Binding the HTH luxR-type domain-containing protein from Rhizobiaceae at this site means matching two kinds of chemistry. A helical face mixes charged groups with small hydroxyl side chains, all of which need compensation when they shed water, while a largely nonpolar patch lies beside it.

Target sequence: MSSENDLSPLPALTEIEKRCLELAANGRTPADIVLETDIAMTRVTDAICSAIEKLGARNITGAITRAARLRLI

Starting antibody Fv: VH: QVQLVQSGAEVKKPGASVKVSCKASGYTLTNDYMHWVRQAPGQGLEWMGRILVSAGITKYAPRLQDRVTMTRDTSTSTVYMELSSLRSEDTAVYYCARNSHSSDFYWGQGTTVTVSS VL: DVVMTQSPLSLPVTLGQPASISCKSSQSSTNPWIIIYVNWFQQRPGQSPRRLIYWISIRDSGVPDRFSGSGSGTDFTLKISRVEAEDVGVYYCMQMKGMTATFGQGTRLEIK

In silico complex, binder last:
């Protein structure tokens, strides 16, 4: 049995996770995201970490790429 | 108020395994990280690992990664930590600690695990 | 491996006087997507740890304002402006990086 269930769908992204990925895809850093939204840095940081992991990516760039290919953003 | 309630004290022999549970009451653990931290008698805190509860995705401390397994049951809002091949130096109080996406951080009451011949 | 180094490890303080605990990380990050921050915990004798400060300088709910945190890069400080008898215990810094954590060794605060 694979470690992440090869045949299962990816975990659902929350709305804050999607929003953070969309802004990152448009060149925003976490600090930019905080400045442009009412989302506290602690929540932005959590959302970015969890989004990368849910998408099975190594980093933010990989997470953005996969999310775009899956039309999640 | 959210509380983390851990399973009761355990006494184990070297070579056995222990599985400690941590249940969140009054709250669903869907988007939180749950950490496990232990403290040997007279010693400091040692981070063991954590699980992203919604996805079951784990990371473990390198010193422990070959012996520790963390799992969850979202239907009961419970996470588990299993430590195998127990040694006397694994005698400790084991804490779960919730790191929620609302920036809260709560500790369970601790579970004493004693490993003795 | 990340190492968090606290100093001092033992801190005797006179009631009413200030106390300062330093915590230094062996790592830093210039990647804006891998944010490193520090939390501070207090453990009173016989109790579970309690978070005092998160995100370097934000006090948790119910934490007296005599506690403050500061720092940047690899250097972080917890200050107690006026030590009270109830402050006796062990203080830990904890670095968070990508939702993985590393504790310092602890600083034992005592009233002398």
């Amino acid at each position: 049995m694979s470690s992440e269930n090869d045949l299962s769908p990816l975990p659902a992204l929350t709305e804050i996770e999607k929003r953070c990925l969309e802004l990152a895809a448009n060149g925003r850093t976490p600090a930019d995201i905080v400045l442009e939204t009412d989302i506290a840095m602690t929540r932005v940081t959590d959302a970015i970490c969890s989004a990368i992991e849910k998408l099975g990516a190594r980093n933010i760039t990989g997470a953005i790429t996969r999310a775009a290919r899956l039309r999640l953003i | 108020q959210v509380q983390l309630v851990q399973s009761g004290a355990e006494v184990k022999k070297p070579g056995a395994s222990v599985k400690v549970s941590c249940k969140a009451s009054g709250y669903t653990l869907t988007n939180d990280y749950m950490h496990w931290v232990r403290q040997a008698p007279g010693q400091g805190l040692e981070w063991m690992g954590r699980i992203l509860v919604s996805a079951g995705i784990t990371k473990y401390a390198p010193r422990l990664q070959d012996r520790v397994t963390m799992t969850r049951d979202t239907s009961t809002s419970t996470v588990y930590m299993e430590l195998s091949s127990l040694r006397s130096e694994d005698t400790a109080v084991y804490y779960c600690a919730r790191n929620s996406h609302s920036s809260d951080f709560y500790w369970g009451q601790g579970t004493t695990v004693t490993v003795s011949s | 491996d990340v190492v968090m180094t606290q100093s001092p490890l033992s801190l005797p303080v006179t009631l009413g006087q200030p106390a300062s605990i330093s915590c230094k990380s062996s790592q830093s990050s210039t990647n804006p997507w891998i944010i490193i921050y520090v939390n501070w915990f207090q453990q009173r004798p016989g109790q579970s740890p309690r978070r005092l400060i998160y995100w370097i300088s934000i006090r948790d709910s119910g934490v007296p304002d005599r506690f403050s945190g500061s720092g940047s890069g690899t250097d972080f400080t917890l200050k107690i402006s006026r030590v009270e008898a109830e402050d006796v215990g062990v203080y830990y810094c904890m670095q968070m990086k990508g939702m993985t954590a590393t504790f310092g060794q602890g600083t034992r605060l005592e009233i002398k």

All structures and binding effects here come from computation rather than measurement. Numbering is sequential along each chain. Binder residues carry the label VH or VL, and unlabelled residues belong to the target.

## Round 1: CDR-L1

The first changes are VL P32I/I34L. The proline only grazes Pro30, and the isoleucine has no steady target contact. Predicted binding is weaker, so the start remains the running best. No reliable pose emerges to explain why, though the proline may help shape the loop.

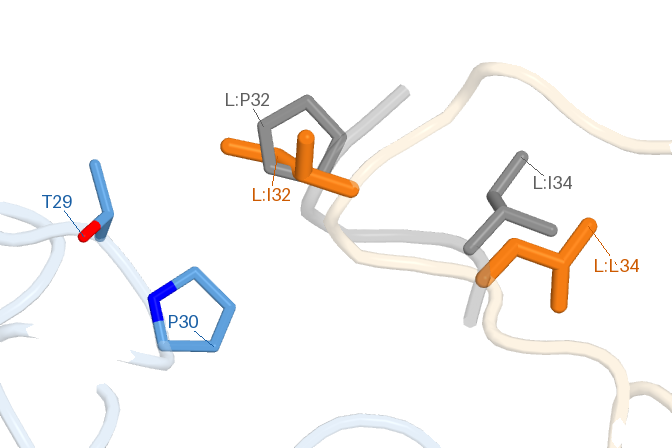
VL P32I/I34L near Thr29 and Pro30, with old side chains gray, new ones orange and target residues blue. These views use one predicted model apiece and draw its polar contacts as dashes; the text follows the consensus of the predictions, so the two can differ.

## Round 2: CDR-H2 and CDR-L2

VH R50K/VL W55H replaces an arginine salt-bridged to Glu53 and a tryptophan lying against Met41, Thr42 and Thr45. The result is a large predicted loss. The complex cannot be modelled confidently. Lysine's shorter reach, histidine's smaller and more polar ring, or both could be responsible.

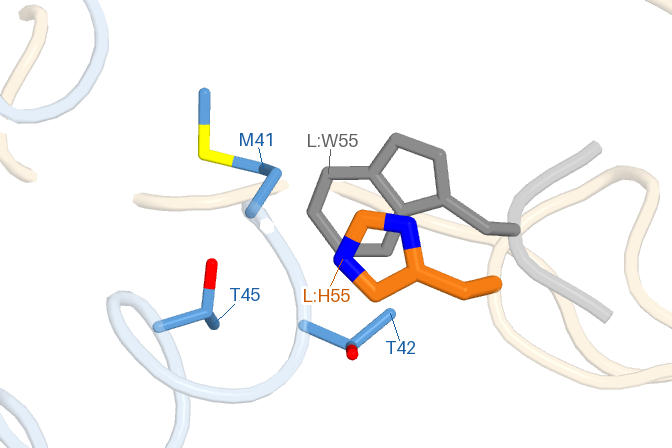
VL W55H beside Met41, Thr42 and Thr45.

## Round 3: CDR-H2 and CDR-L1

In VH S54D/VL W33Y, the outgoing serine brushes Lys54, and the tryptophan nestles among Ala24, Arg28, Thr29, Pro30, Ile48 and Ile60. Predicted binding is about the same, and neither change is kept. The aspartate finds no steady partner. The tyrosine loses Ile48 but hydrogen-bonds to the Arg28 backbone, plausibly an even trade.

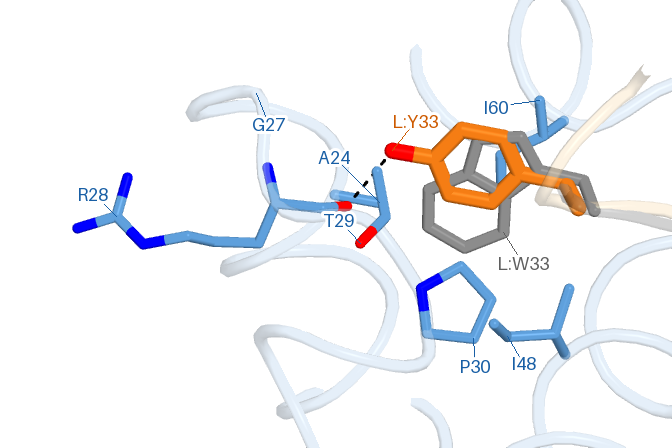
VL W33Y among Ala24, Arg28, Pro30, Ile48 and Ile60.

## Round 4: CDR-H1 and CDR-L3

Next comes VH Y33E/VL M99R. The tyrosine rests on Ser50 and hydrogen-bonds to its backbone and to Glu53, while the methionine touches Asp46 and Cys49. This pair underperforms in silico. Its pose is uncertain, but a glutamate would forfeit the ring's packing and could repel Glu53.

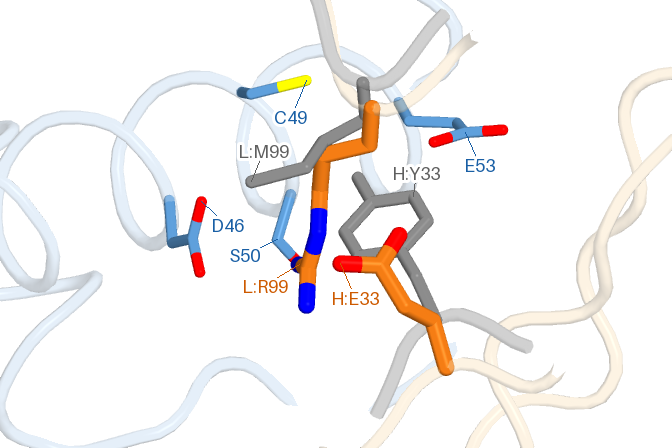
VH Y33E/VL M99R with Asp46, Cys49, Ser50 and Glu53.

## Round 5: CDR-H3 and CDR-L2

VH N99R/VL W55Y alters an asparagine with no steady contact and the tryptophan covering Met41, Thr42 and Thr45. A predicted gain makes this the running best. The arginine forms a salt bridge with Asp46, which VL Met99 stops touching, and the tyrosine keeps only Met41 and Thr42. The new charge pair is a plausible benefit, although the changes are not tested separately.

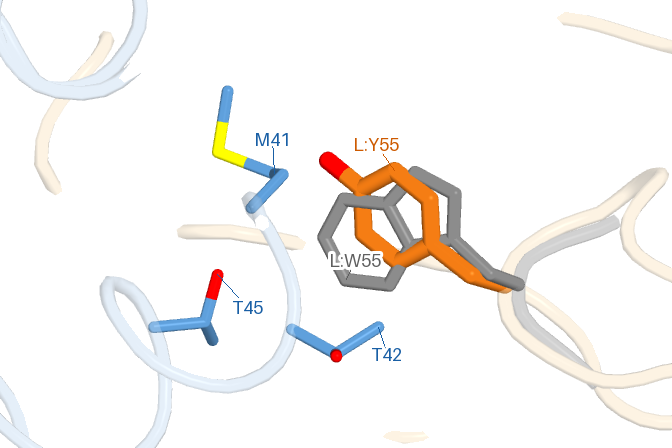
VL W55Y against Met41, Thr42 and Thr45.

## Round 6: CDR-L2

VL Y55W/I56V exchanges the tyrosine on Met41 and Thr42 and an isoleucine with no lasting contact. The variant performs comparably in silico and is not carried forward. Tryptophan touches the same residues and valine stays unengaged, suggesting that either large aromatic ring serves here.

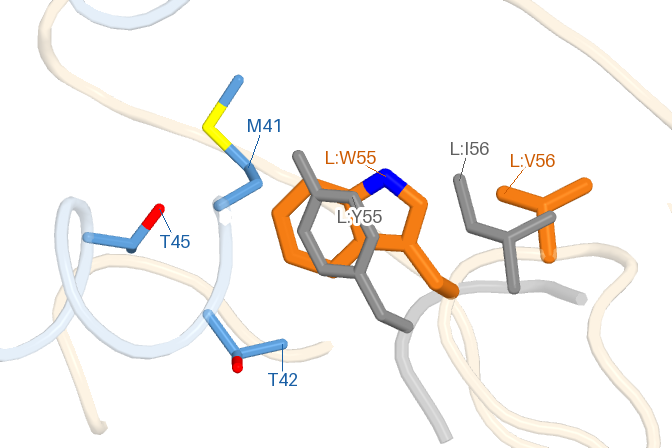
VL Y55W/I56V near Met41, Thr42 and Thr45.

## Round 7: CDR-H2 and CDR-L2

VH S54Y/VL Y55A enlarges the serine that skims Lys54 and removes the ring from Met41 and Thr42. Together they are predicted to diminish binding. The new tyrosine gains no steady contact, and alanine scarcely reaches Thr42. VL Tyr37 picks up Thr42 and Thr45, but VL Tyr54 leaves Thr42 and VH loses contacts with Ser50. The missing ring may unsettle the wider interface.

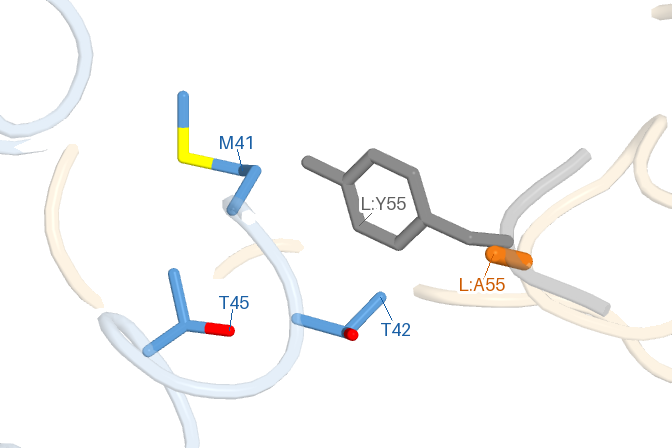
VL Y55A opposite Met41, Thr42 and Thr45.

## Round 8: CDR-H2 and CDR-H3

VH S54T/R99K changes the serine near Lys54 and the arginine paired with Asp46. Predicted binding is weaker. Threonine still grazes Lys54, lysine keeps the salt bridge, and VL Met99 regains Asp46, so the contacts do not explain the loss.

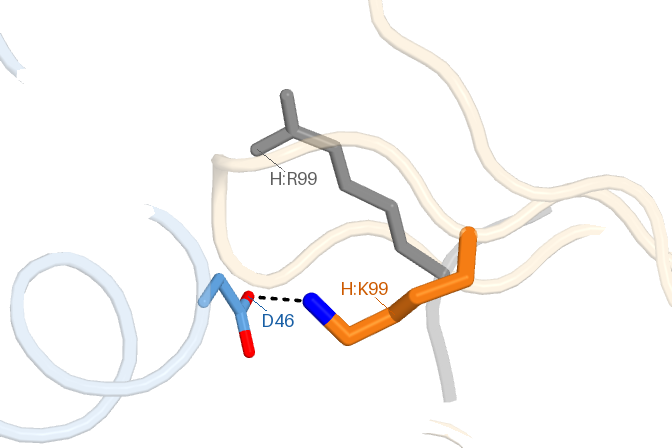
VH R99K beside Asp46.

## Round 9: CDR-L1 and CDR-L3

VL Y37S/M99Y replaces a tyrosine lightly touching Thr45 and the methionine against Cys49. The variant underperforms sharply in silico. Serine has no steady contact, while the new tyrosine meets Asp46 and Cys49 and hydrogen-bonds to Asp46. VH Tyr33, however, stops packing against Ser50. The rigid new ring may crowd its neighbours, or the serine may leave them unsupported.

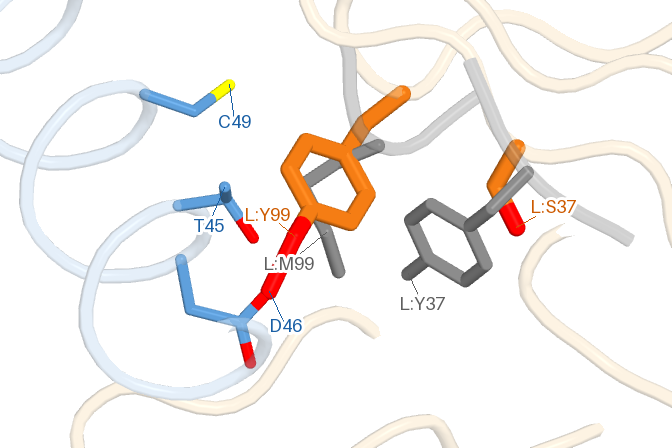
VL Y37S/M99Y with Thr45, Asp46 and Cys49.

## Round 10: CDR-H2 and CDR-L1

VH I57H/VL P32F puts aromatic rings in place of the isoleucine against Glu53 and the proline at the edge of Pro30. Predicted binding is much weaker. With no dependable pose, lost aliphatic packing and a distorted loop are only possible explanations.

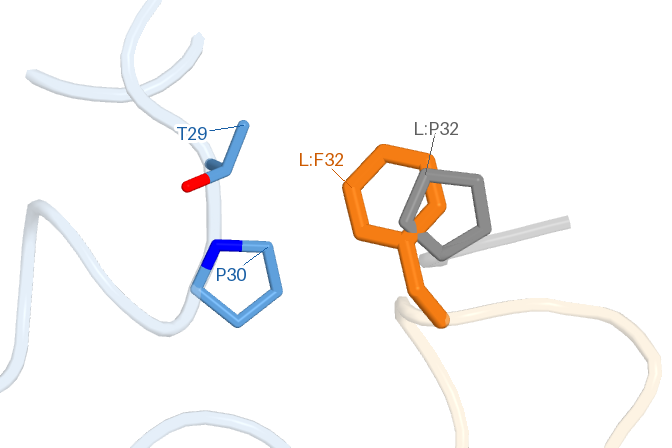
VL P32F near Thr29 and Pro30.

## Round 11: CDR-H1

Before VH N31I/Y33F, the asparagine touches Thr14 and hydrogen-bonds to Lys54, and the tyrosine bonds to Glu53 and the Ser50 backbone. The changes bring a predicted loss. Isoleucine makes no steady contact, and phenylalanine lies on Cys49 and Ser50 with no hydroxyl to offer. The hydrogen bonds lost at one or both positions probably matter.

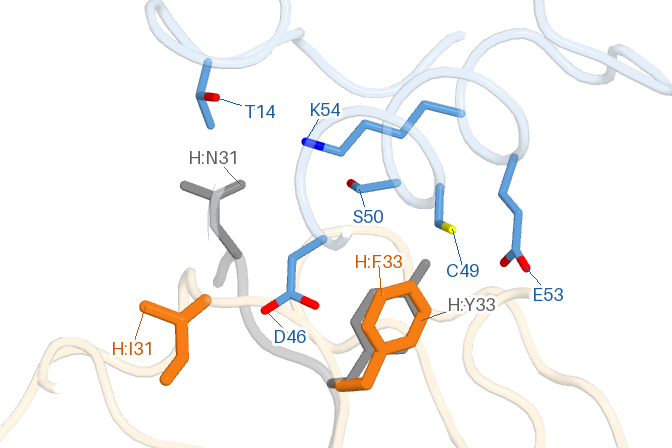
VH N31I/Y33F with Thr14, Cys49, Ser50, Glu53 and Lys54.

## Round 12: CDR-H3 and CDR-L1

VH R99K/VL Y37Q swaps the arginine bridging to Asp46 and the tyrosine brushing Thr45. Predicted binding is essentially unchanged, so the round 5 design stays the running best. Lysine holds the salt bridge, glutamine hydrogen-bonds to Asp46, and VH Ser103 bonds to Thr42, while VH Tyr33 loses its Ser50 backbone bond. The added bonds may offset any cost of lysine.

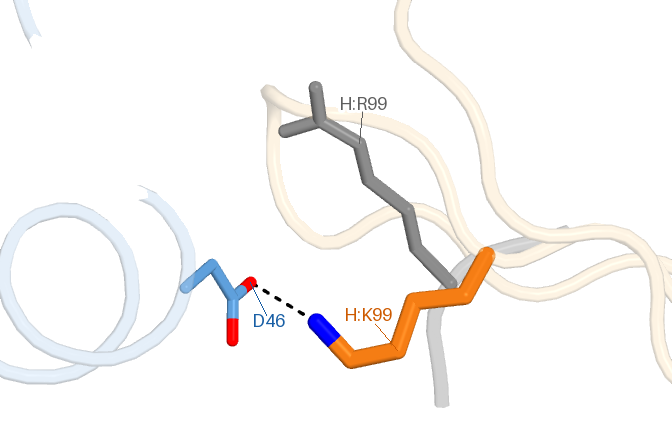
VH R99K facing Asp46.

## Round 13: CDR-H1 and CDR-H2

VH Y33R/I57H changes the tyrosine bonded to Ser50 and Glu53 along with the isoleucine resting on Glu53. A large predicted loss follows. No pose is trustworthy, but positive charge near Glu53 seems unable to replace the fit of the original pair.

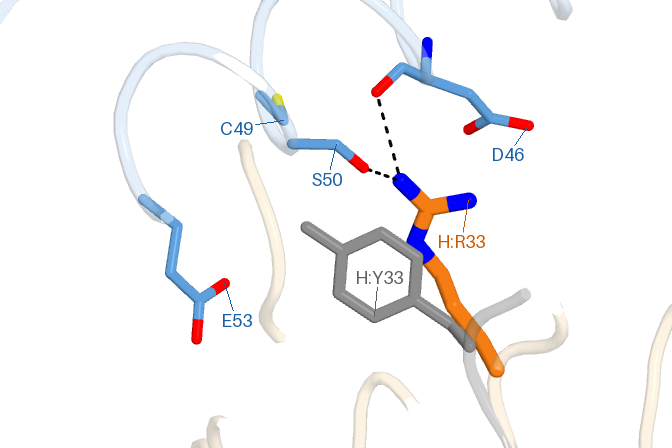
VH Y33R with Asp46, Cys49, Ser50 and Glu53.

## Round 14: CDR-H3 and CDR-L1

VH S103E/VL I35P replaces a serine with no steady contact and an isoleucine spanning Pro30 and Thr45. This pair is predicted to boost binding, and both changes join the running best. Glutamate hydrogen-bonds to Thr42 and proline retains Thr45, while VL Pro32 settles onto Pro30 and VL Met99 onto Asp46. Longer polar reach, a stiffer loop, or both may help.

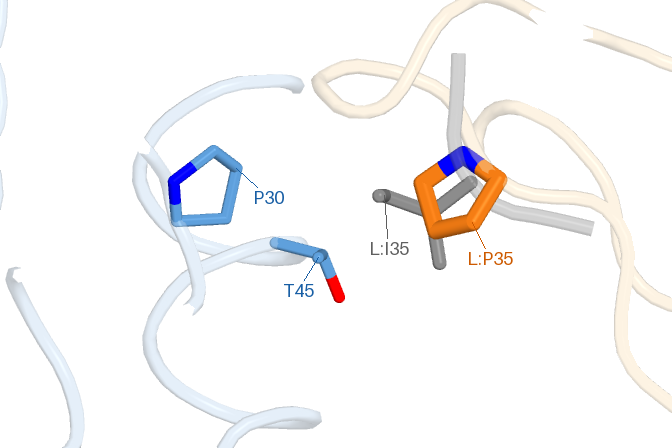
VL I35P beside Pro30 and Thr45.

## Round 15: CDR-H1 and CDR-L1

Now take VH N31A/VL W33V. The asparagine touches Thr14 and hydrogen-bonds to Glu17 and Lys54, and the tryptophan covers the patch around Pro30, now including the target's Ile33. Predicted binding is far weaker. Alanine loses the asparagine's contacts, valine reaches only Ile48 and Ile60, and VL Pro32 leaves Pro30. Both replacements appear too small for these roles.

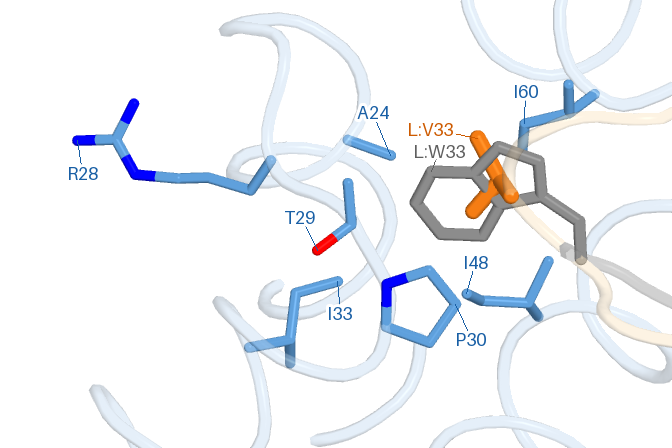
VL W33V among the target's Ala24, Arg28, Pro30, Ile33, Ile48 and Ile60.

## Round 16: CDR-L1 and CDR-L2

VL W33H/Y55L changes that same tryptophan around Pro30 and the tyrosine on Met41 and Thr42. The combination is predicted to diminish binding greatly. Its geometry is unresolved, but smaller side chains would probably cover both patches less well.

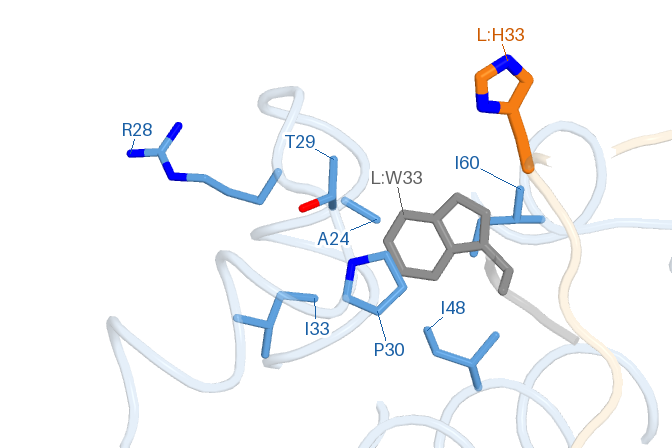
VL W33H, laid onto the earlier design's pose, near Ala24, Arg28, Pro30, Ile48 and Ile60.

## Round 17: CDR-L1 and CDR-L2

VL W33Y/Y55W interchanges the tryptophan around Pro30 and the tyrosine on Met41 and Thr42. The variant outperforms the running best in silico and replaces it. Tyrosine hydrogen-bonds to the Arg28 backbone and keeps Ile48, though not the target's Ile33, and VL Pro32 slips off Pro30. Tryptophan adds Thr45. Each change belonged to a neutral pair in round 3 or 6, so the benefit may depend on their combination or on the changes adopted since.

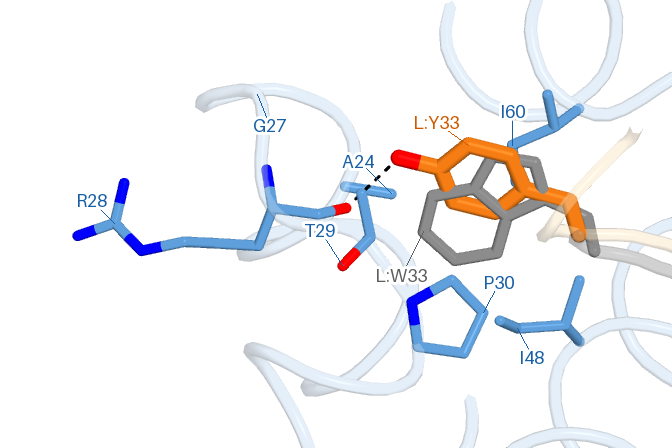
VL W33Y with Ala24, Arg28, Pro30, Ile48 and Ile60.

## What this target wants

The round 17 design is the overall best, with a confidently modelled interface and far stronger predicted binding than the start. It carries VH N99R/S103E and VL W33Y/I35P.

Final sequence: VH: QVQLVQSGAEVKKPGASVKVSCKASGYTLTNDYMHWVRQAPGQGLEWMGRILVSAGITKYAPRLQDRVTMTRDTSTSTVYMELSSLRSEDTAVYYCARRSHSEDFYWGQGTTVTVSS VL: DVVMTQSPLSLPVTLGQPASISCKSSQSSTNPYIPIYVNWFQQRPGQSPRRLIYWISIRDSGVPDRFSGSGSGTDFTLKISRVEAEDVGVYYCMQMKGMTATFGQGTRLEIK

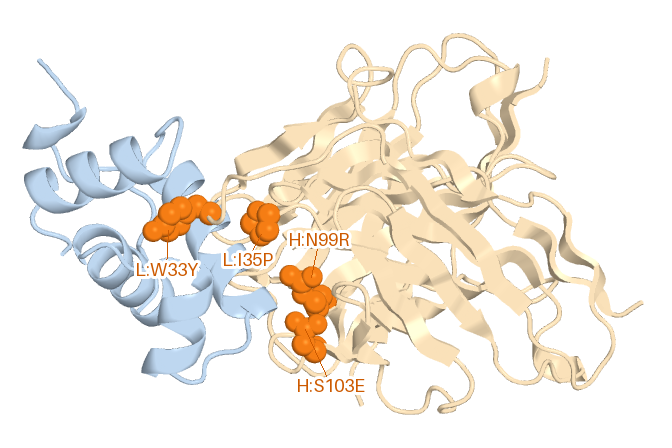
The whole final complex, with the target pale blue, the binder pale orange and side chains that differ from the start as orange spheres.

On the polar face, the predictions favor complementary charges and well-placed hydrogen bonds. VH Arg99 pairs with Asp46, and VH Arg50 and VH Lys59 pair with Glu53. VH Tyr33 bonds to Ser50 and Glu53, VH Asn31 to Glu17 and Lys54, and VH Glu103 to Thr42.

For packing, they favor large aromatic rings, with VL Tyr33 around Pro30 and VL Trp55 over Met41, Thr42 and Thr45, although either position tolerates both tyrosine and tryptophan. Nonpolar VH Leu52, VH Ile57, VL Pro35 and VL Met99 fill out the interface.

They disfavor variants that shrink those rings, replace VH Asn31, VH Tyr33, VH Arg50 or VH Ile57, or put bulkier residues in place of VL Pro32 or VL Met99. Because every round pairs its changes, these single-position preferences remain inferences.